# Fitting a nanobody to a Sphingobacterium acetyltransferase

The surface this nanobody covers is made of helices rich in acidic residues, strands that carry arginines, and loops bearing aromatic side chains. It belongs to a GNAT family acetyltransferase from Sphingobacterium.

Target sequence: MVLIRAYELRDRDVVLNIMQENIPAYFAQDEKEDLKYYLDFEMQQFFVLEVDNRVVACSGITVELEEHRAVICWDMVLPAEQGKGYGKKLLEHRIAILKELKTIDRIIVRTSQRTYLFYQKNGFVLNQIVKDYWAKDFDLYSMELLS

Starting nanobody: QVQLVETGGGLVQPGGSLRLSCTASGFDFSFFIMNWVRQAPGKGLEWLSGITGRGGETYYADSVKGRFTISRDNAKNTLYLQMNSLQPDDTAVYFCAKEKYHRGDPDYSLSRLDYWGQGTQVTVSS

Modelled complex:
């Protein structure tokens, strides 16, 4: 049974483990400290996806209200659970939330060369590449949802 | 509480150099993109330079590229701006500013800067 729900503090360790399992394929090791900081100090809306009461994926929204935009962030799926449409379910859930907000003009994602195709297939257009932005061999791919 | 304090401004002759410092407290300095912004007399705010937290990647406005160098010392919670080849139109109040979020993109938007120092005056004149 697949369930998307709000992140709760009890999920912190499993979320950090999901990221660890995606290192180095999709994230650099140094980025784990960025996720810890996000969970502890920057989080606004963060979601987990459960399969049979087991958290297998997570993702978040950060609204930059003064910039009239929202950022899709921290999309991660356990490697063993990838390719089952869970990332897309989390993305669609968040886009539906964001489209109800009247104060948001733009939906963006800051991702890398290793994952940008997922967003491109879901309507995002690549606007900017910055080489080695996140870490060596992890470029910034800044993308925006066409609306 | 977040506090940013700029020092190192002053009077300098054209062609001269100054080094600005910004001491930070009240947040985990090494996680944030830090920026220098200036305001010349009678002008709006102009973003000059930014530097990422741990990675040290640097960004510059075209107006200062090649003359100004941003750097940081995370152990001292201090941001620097080395300004060379100063000209009279560099006369301004210079501000240190913190990005609202630590993993922002380099889009040069002033609206993403949530805390600012009081500024330090730089005057370039003979």
């Amino acid at each position: 049974m697949v369930l998307i729900r709000a992140y709760e503090l009890r999920d912190r360790d499993v979320v950090l483990n999901i990221m660890q399992e995606n290192i180095p394929a999709y994230f650099a090791q140094d980025e784990k400290e960025d996720l810890k900081y996000y969970l502890d100090f920057e989080m606004q809306q963060f979601f987990v996806l459960e399969v049979d009461n087991r958290v297998v994926a997570c993702s978040g929204i950060t609204v930059e209200l003064e910039e009239h935009r929202a950022v899709i962030c921290w999309d991660m799926v356990l490697p063993a659970e990838q390719g089952k449409g869970y990332g897309k379910k989390l993305l669609e859930h968040r886009i539906a939330i964001l489209k109800e907000l009247k104060t948001i003009d733009r939906i963006i994602v800051r991702t890398s060369q290793r994952t940008y195709l997922f967003y491109q297939k879901n309507g995002f257009v690549l606007n900017q590449i910055v080489k080695d932005y996140w870490a060596k061999d992890f470029d910034l791919y800044s993308m925006e949802l066409l609306s | 509480q977040v506090q940013l304090v700029e020092t190192g401004g002053g009077l300098v002759q054209p062609g001269g150099s100054l080094r600005l410092s910004c001491t930070a407290s009240g947040f985990d300095f090494s996680f944030f993109i830090m920026n220098w912004v200036r305001q010349a007399p009678g002008k709006g705010l102009e973003w000059l330079s930014g530097i990422t937290g741990r990675g040290g990647e640097t960004y510059y406005a075209d107006s200062v590229k090649g003359r100004f160098t941003i750097s940081r010392d995370n152990a001292k919670n201090t941001l620097y701006l080395q300004m060379n080849s100063l000209q009279p139109d560099d006369t301004a109040v210079y501000f240190c500013a913190k990005e609202k979020y630590h993993r922002g993109d380099p889009d040069y938007s002033l609206s993403r800067l949530d805390y600012w120092g009081q500024g330090t005056q730089v005057t370039v004149s003979s």

Every complex described here is a computed model, and every outcome is a prediction drawn from it rather than a measurement. Each step changes the incumbent, the best design so far, and is judged against it.

## CDR1 and CDR2

What happens when the nanobody takes lysine in place of Ser30 in CDR1 and isoleucine in place of Glu57 in CDR2?

The pair is expected to help, and the variant becomes the incumbent. The starting design has no reliable placement on the target, whereas now Ile57 rests against target Asp132 and Tyr133, and Lys30 finds no lasting partner. Removing a negative charge beside an aspartate and offering a hydrophobic group to a tyrosine plausibly explains the gain, but neither change is tested alone.

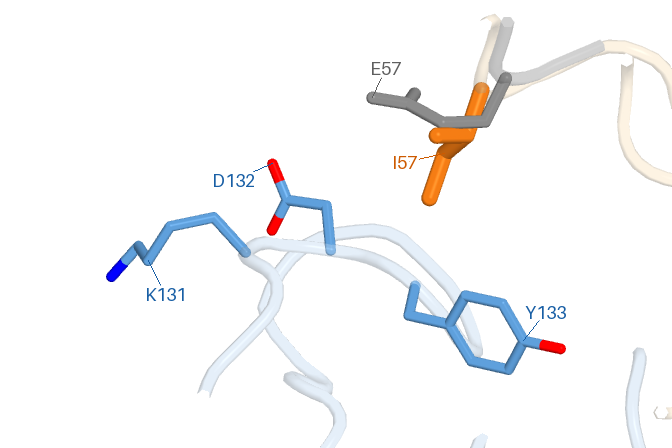
Isoleucine in place of Glu57 near target Lys131, Asp132 and Tyr133, with the old side chain gray, the new one orange and target residues blue. Here and below, any dashes link polar atoms that lie close in one sampled model; the text counts only contacts that most of the models share.

## CDR3 and its CDR1 neighbours

How does CDR3 fare with methionine in place of His102 and glycine in place of Arg103?

This is expected to hurt badly, so the incumbent stays. His102 hydrogen-bonds to target Asp34 and Glu42 and lies against Tyr37, while Arg103 forms salt bridges with target Glu31 and Asp34 and touches Trp74 and Trp134. The variant cannot be placed with confidence. Methionine lacks histidine's hydrogen-bond donor and glycine has no side chain, so either loss could be responsible.

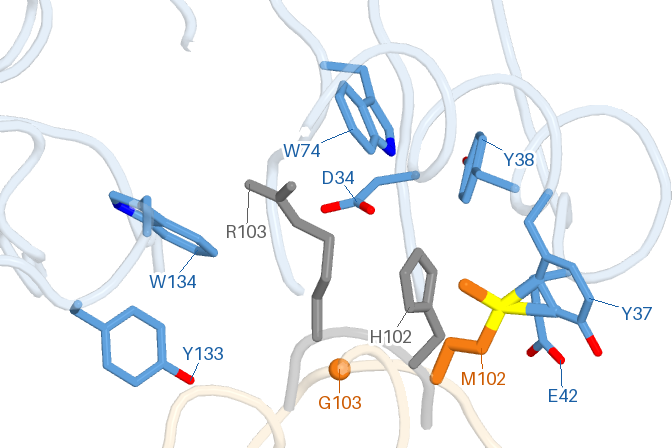
Methionine in place of His102 and glycine in place of Arg103, with target Asp34, Tyr37, Glu42, Trp74 and Trp134.

What does glutamate in place of Asp28 do in CDR1?

Little difference is expected, and aspartate stays. Either side chain leans on target Tyr37, which suggests room for an extra methylene when the charge is preserved.

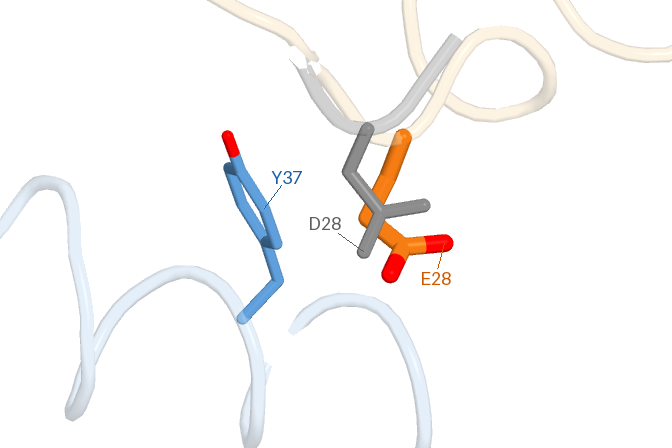
Glutamate in place of Asp28 beside target Tyr37.

And phenylalanine in place of Pro106, in CDR3?

The change is predicted to be neutral and is not kept. Proline touches target Val130, Tyr133 and Leu140; phenylalanine gives up Leu140. Elsewhere, target Glu67 trades a hydrogen bond from binder Ser111 for a salt bridge with binder Lys100, and binder Arg112 approaches the like charge of target Arg110. These gains and losses may cancel.

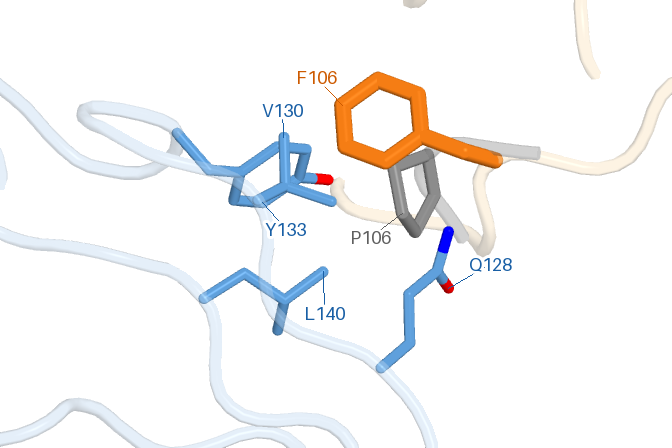
Phenylalanine in place of Pro106 among target Gln128, Val130, Tyr133 and Leu140.

What follows from lysine in place of Tyr101 in CDR3?

It is expected to hurt severely, and tyrosine remains. The ring lies against target Glu64, but with lysine the model finds no dependable arrangement. A positive charge might seem suited to this acidic patch, yet the position appears to need the broad surface of a ring.

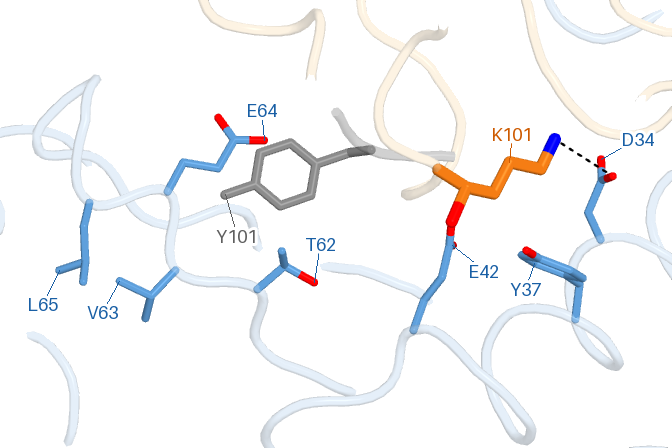
Lysine in place of Tyr101, with target Glu42, Thr62, Val63 and Glu64.

One residue earlier, what comes of proline in place of Lys100?

Proline is expected to hurt and is set aside. Lysine forms a salt bridge with target Glu66, while the variant has no trustworthy pose. Proline removes the charge and restricts the backbone, and either effect could unsettle CDR3.

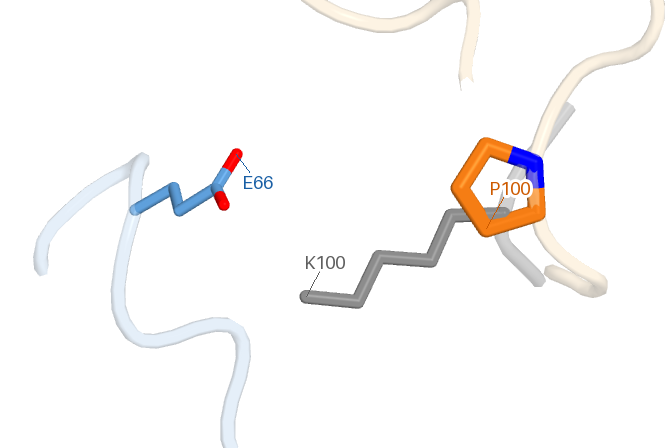
Proline in place of Lys100 near target Glu66.

How does the same loop respond to phenylalanine in place of Tyr101?

This is expected neither to help nor to hurt, so the incumbent stands. Phenylalanine keeps the contact with target Glu64 and also touches Thr62. Set beside the lysine result, this suggests that the ring matters more than its hydroxyl in this incumbent.

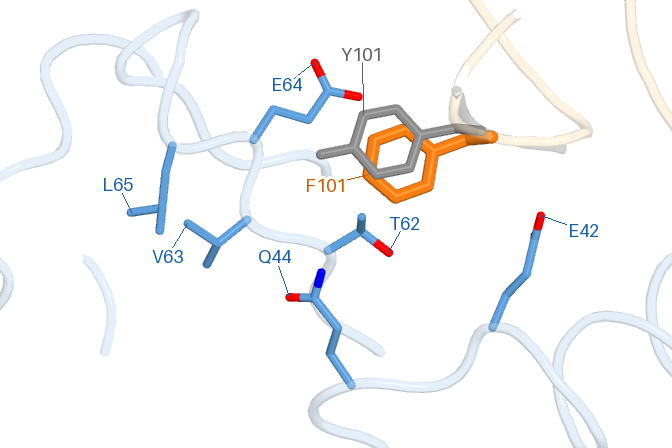
Phenylalanine in place of Tyr101, with target Glu42, Gln44, Thr62 and Glu64.

What is the effect of glycine in place of Ile33 in CDR1?

It is expected to help greatly and is carried forward. Isoleucine only grazes target Tyr133, and glycine makes no persistent contact. The differences appear in CDR3, where Lys100 gains a salt bridge and Tyr101 a hydrogen bond to target Glu67. Meanwhile binder Ser111 loses its hydrogen bond to that glutamate, and binder His102 loses a backbone hydrogen bond to target Glu42.

Removing a branched side chain may let the neighbouring loop settle more comfortably. The new salt bridge is unlikely to be the whole reason, since it also appears with Phe106 and brings no net benefit there.

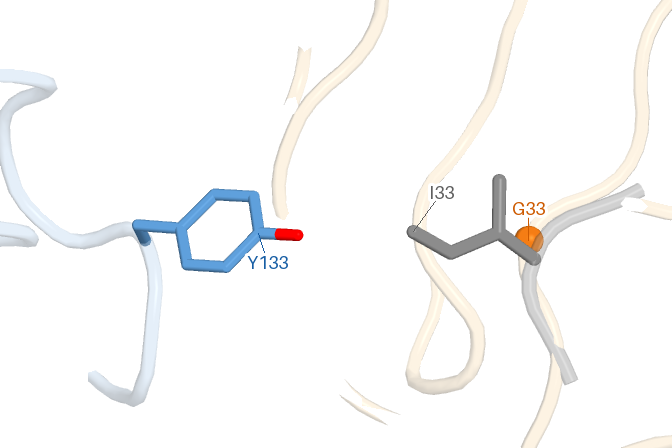
Glycine in place of Ile33 near target Tyr133.

## CDR2 and CDR3 along the target's loops and charged patches

What results from methionine in place of Thr52 in CDR2, together with arginine in place of Lys100 in CDR3?

The combination is expected to hurt, and neither change is kept. Methionine touches target Tyr133 as threonine does. Arginine lies against target Glu66 but lacks lysine's salt bridges to Glu66 and Glu67. Preserving a charge need not preserve its geometry, which may explain the setback, although methionine could share the blame.

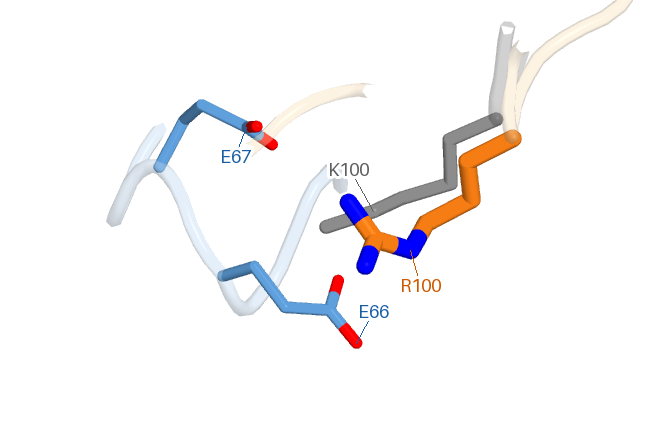
Arginine in place of Lys100 beside target Glu66 and Glu67.

What about glutamine in place of Gly104, midway along CDR3?

Glutamine is expected to hurt, so glycine stays. The backbone hydrogen bond to target Tyr133 survives, but binder Arg54 loses its hydrogen bond to the backbone of target Trp134. Binder Asp105 settles against target Arg110, and binder Arg112 brings a like charge near that same residue. Adding a side chain here seems to disturb the surrounding fit.

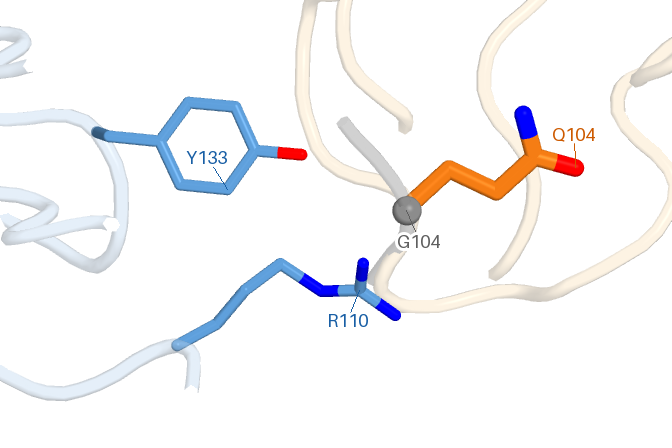
Glutamine in place of Gly104, with target Arg110 and Tyr133.

Where do proline in place of Lys100 and glycine in place of Arg103 leave the design?

They are expected to hurt it greatly, and the incumbent holds. Lys100 pairs with target Glu66 and Glu67, and Arg103 with target Glu31 and Asp34 beside the tryptophans. Without them no convincing complex emerges. The penalty exceeds that of proline alone, hinting at a role for Arg103, though the incumbent differs between those steps.

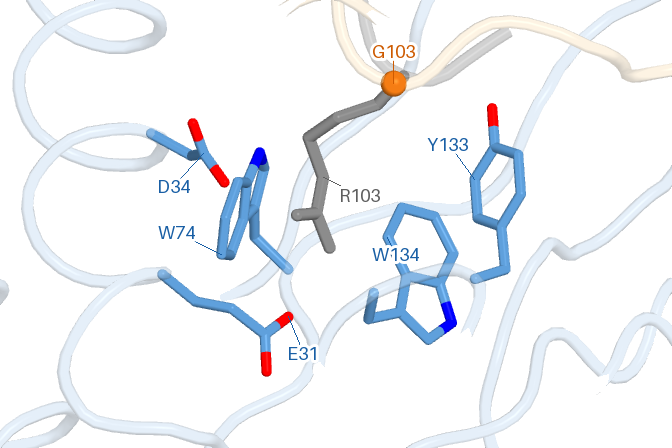
Glycine in place of Arg103, with target Glu31, Asp34, Trp74 and Trp134.

What does CDR3 make of leucine in place of Asp105?

The predicted outcome is about level, and aspartate is retained. It forms salt bridges with target Arg69 and Arg110, whereas leucine simply rests on Arg110, and binder Pro106 gains a backbone hydrogen bond to target Gln128. The new contacts may compensate, or the bridges may be worth little once the cost of stripping water from their charges is paid.

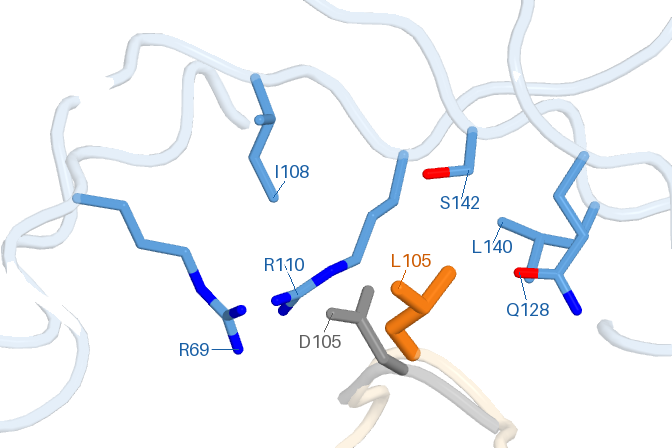
Leucine in place of Asp105 among target Arg69, Arg110, Gln128 and Leu140.

How does arginine in place of Tyr101 compare with the incumbent?

It is expected to hurt a great deal and is dropped. Tyrosine now lies against target Glu64 and Glu67 and hydrogen-bonds to the latter; the arginine variant has no secure placement. Taken with lysine and phenylalanine, this points to a preference for an uncharged aromatic ring, even among acidic neighbours.

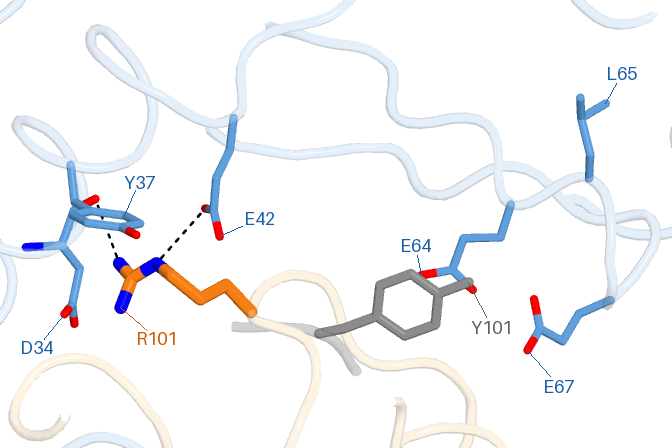
Arginine in place of Tyr101, with target Glu42, Glu64, Leu65 and Glu67.

## CDR1 at target Tyr37, and the flank of CDR3

What happens with serine in place of Phe31 in CDR1 and asparagine in place of Lys100 in CDR3?

Together they are expected to hurt sharply, and the incumbent is unchanged. Phe31 covers target Glu33 and Tyr37, and Lys100 bridges to target Glu66 and Glu67. The variant cannot be positioned reliably. Small, neutral polar side chains probably replace neither the ring nor the charge, but this step cannot divide the cost between them.

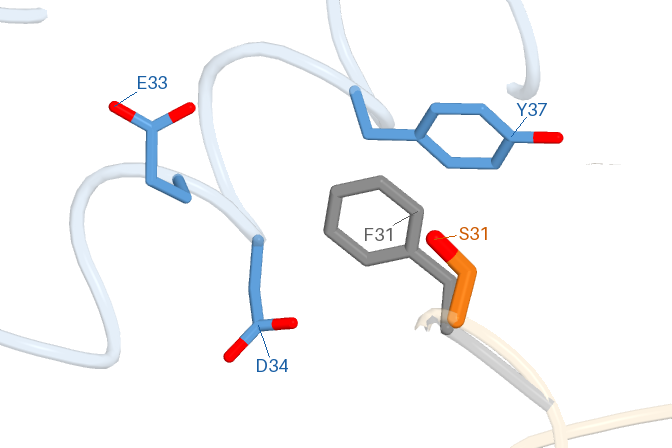
Serine in place of Phe31, laid onto the earlier design's pose, with target Glu33, Asp34 and Tyr37.

Within CDR1, what comes of glutamate in place of Asp28 plus lysine in place of Phe31?

This pair is expected to hurt heavily and is not adopted. Asp28 and Phe31 meet target Tyr37, with Phe31 also reaching target Glu33, while the variant yields no credible pose. Glutamate alone is neutral in an earlier incumbent, so suspicion falls on exchanging the ring for lysine.

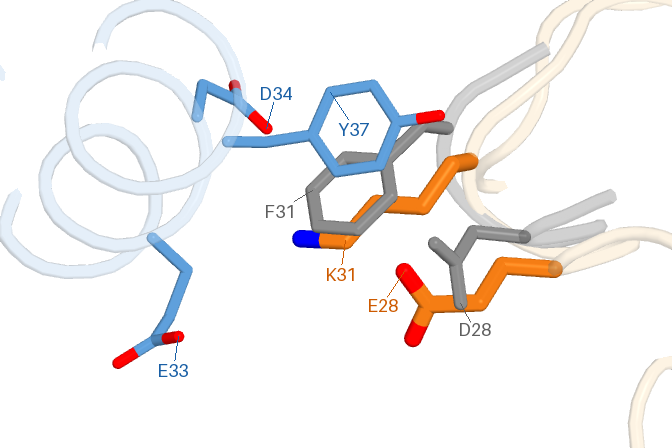
Lysine in place of Phe31 and glutamate in place of Asp28, with target Glu33, Asp34 and Tyr37.

What is the effect of asparagine in place of Arg112 in CDR3?

Asparagine is expected to help, and this variant becomes the incumbent. Neither side chain holds a steady contact with the target, so contacts do not explain the gain. Arg112 approaches target Arg110 in some other variants, making relief of charge repulsion a possibility, but no more than that.

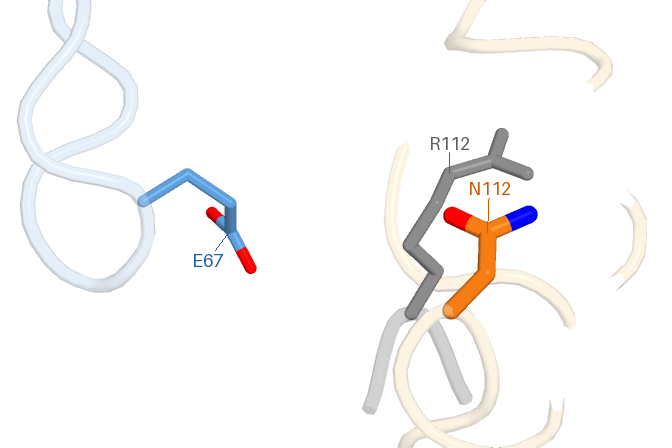
Asparagine in place of Arg112, with target Glu67.

How does CDR1 fare with valine in place of Phe31?

The change is expected to hurt badly, so phenylalanine stays. Valine still touches target Tyr37 but no longer reaches Glu33. Binder Asp28 also loses a hydrogen bond to target Tyr37, and binder Thr52 parts from target Tyr133. Hydrophobicity alone appears insufficient: the ring's size and flat shape may help seat both CDR1 and CDR2.

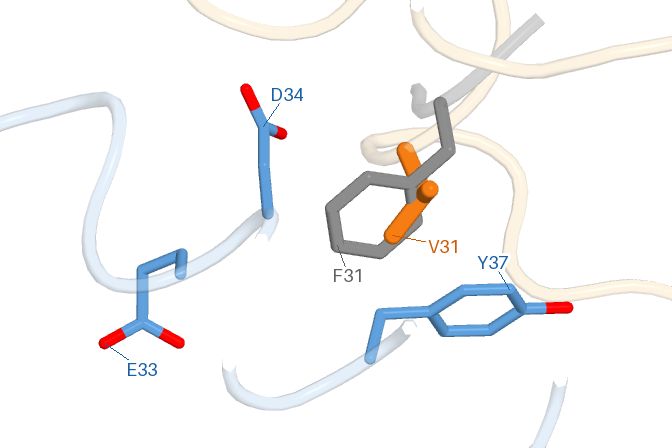
Valine in place of Phe31 beside target Glu33, Asp34 and Tyr37.

## The whole interface

The best design overall carries lysine in place of Ser30, glycine in place of Ile33, isoleucine in place of Glu57 and asparagine in place of Arg112. Together these are expected to help greatly relative to the start, although the modelled interface is only moderately certain.

Final nanobody: QVQLVETGGGLVQPGGSLRLSCTASGFDFKFFGMNWVRQAPGKGLEWLSGITGRGGITYYADSVKGRFTISRDNAKNTLYLQMNSLQPDDTAVYFCAKEKYHRGDPDYSLSNLDYWGQGTQVTVSS

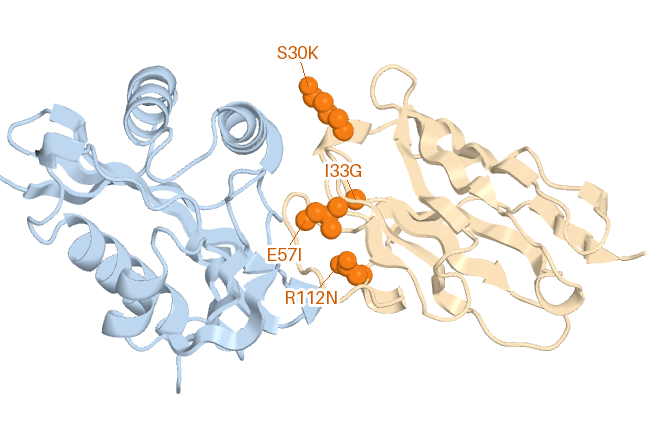
The final complex, with the target pale blue, the binder pale orange and side chains that differ from the start as orange spheres.

The predictions favor a CDR3 that meets the target's acids at particular places: Lys100 for target Glu66 and Glu67, His102 for target Asp34 and Glu42, and Arg103 for target Glu31, Asp34 and the nearby tryptophans. The evidence for His102 and Arg103 comes only from combined changes. Aromatic rings are favored at binder position 31, against target Glu33 and Tyr37, and at 101, against target Glu64.

Around this core, the models prefer glycine at binder positions 33 and 104, asparagine over arginine at 112, and, as a pair, Lys30 with a hydrophobic Ile57 facing target Asp132 and Tyr133. Binder positions 28, 105 and 106 tolerate the alternatives tried. The changes to avoid, on these predictions, are shrinking Phe31, replacing Lys100, stripping out His102 and Arg103, crowding position 104, and trading an aromatic ring for a positive charge merely because the target is acidic.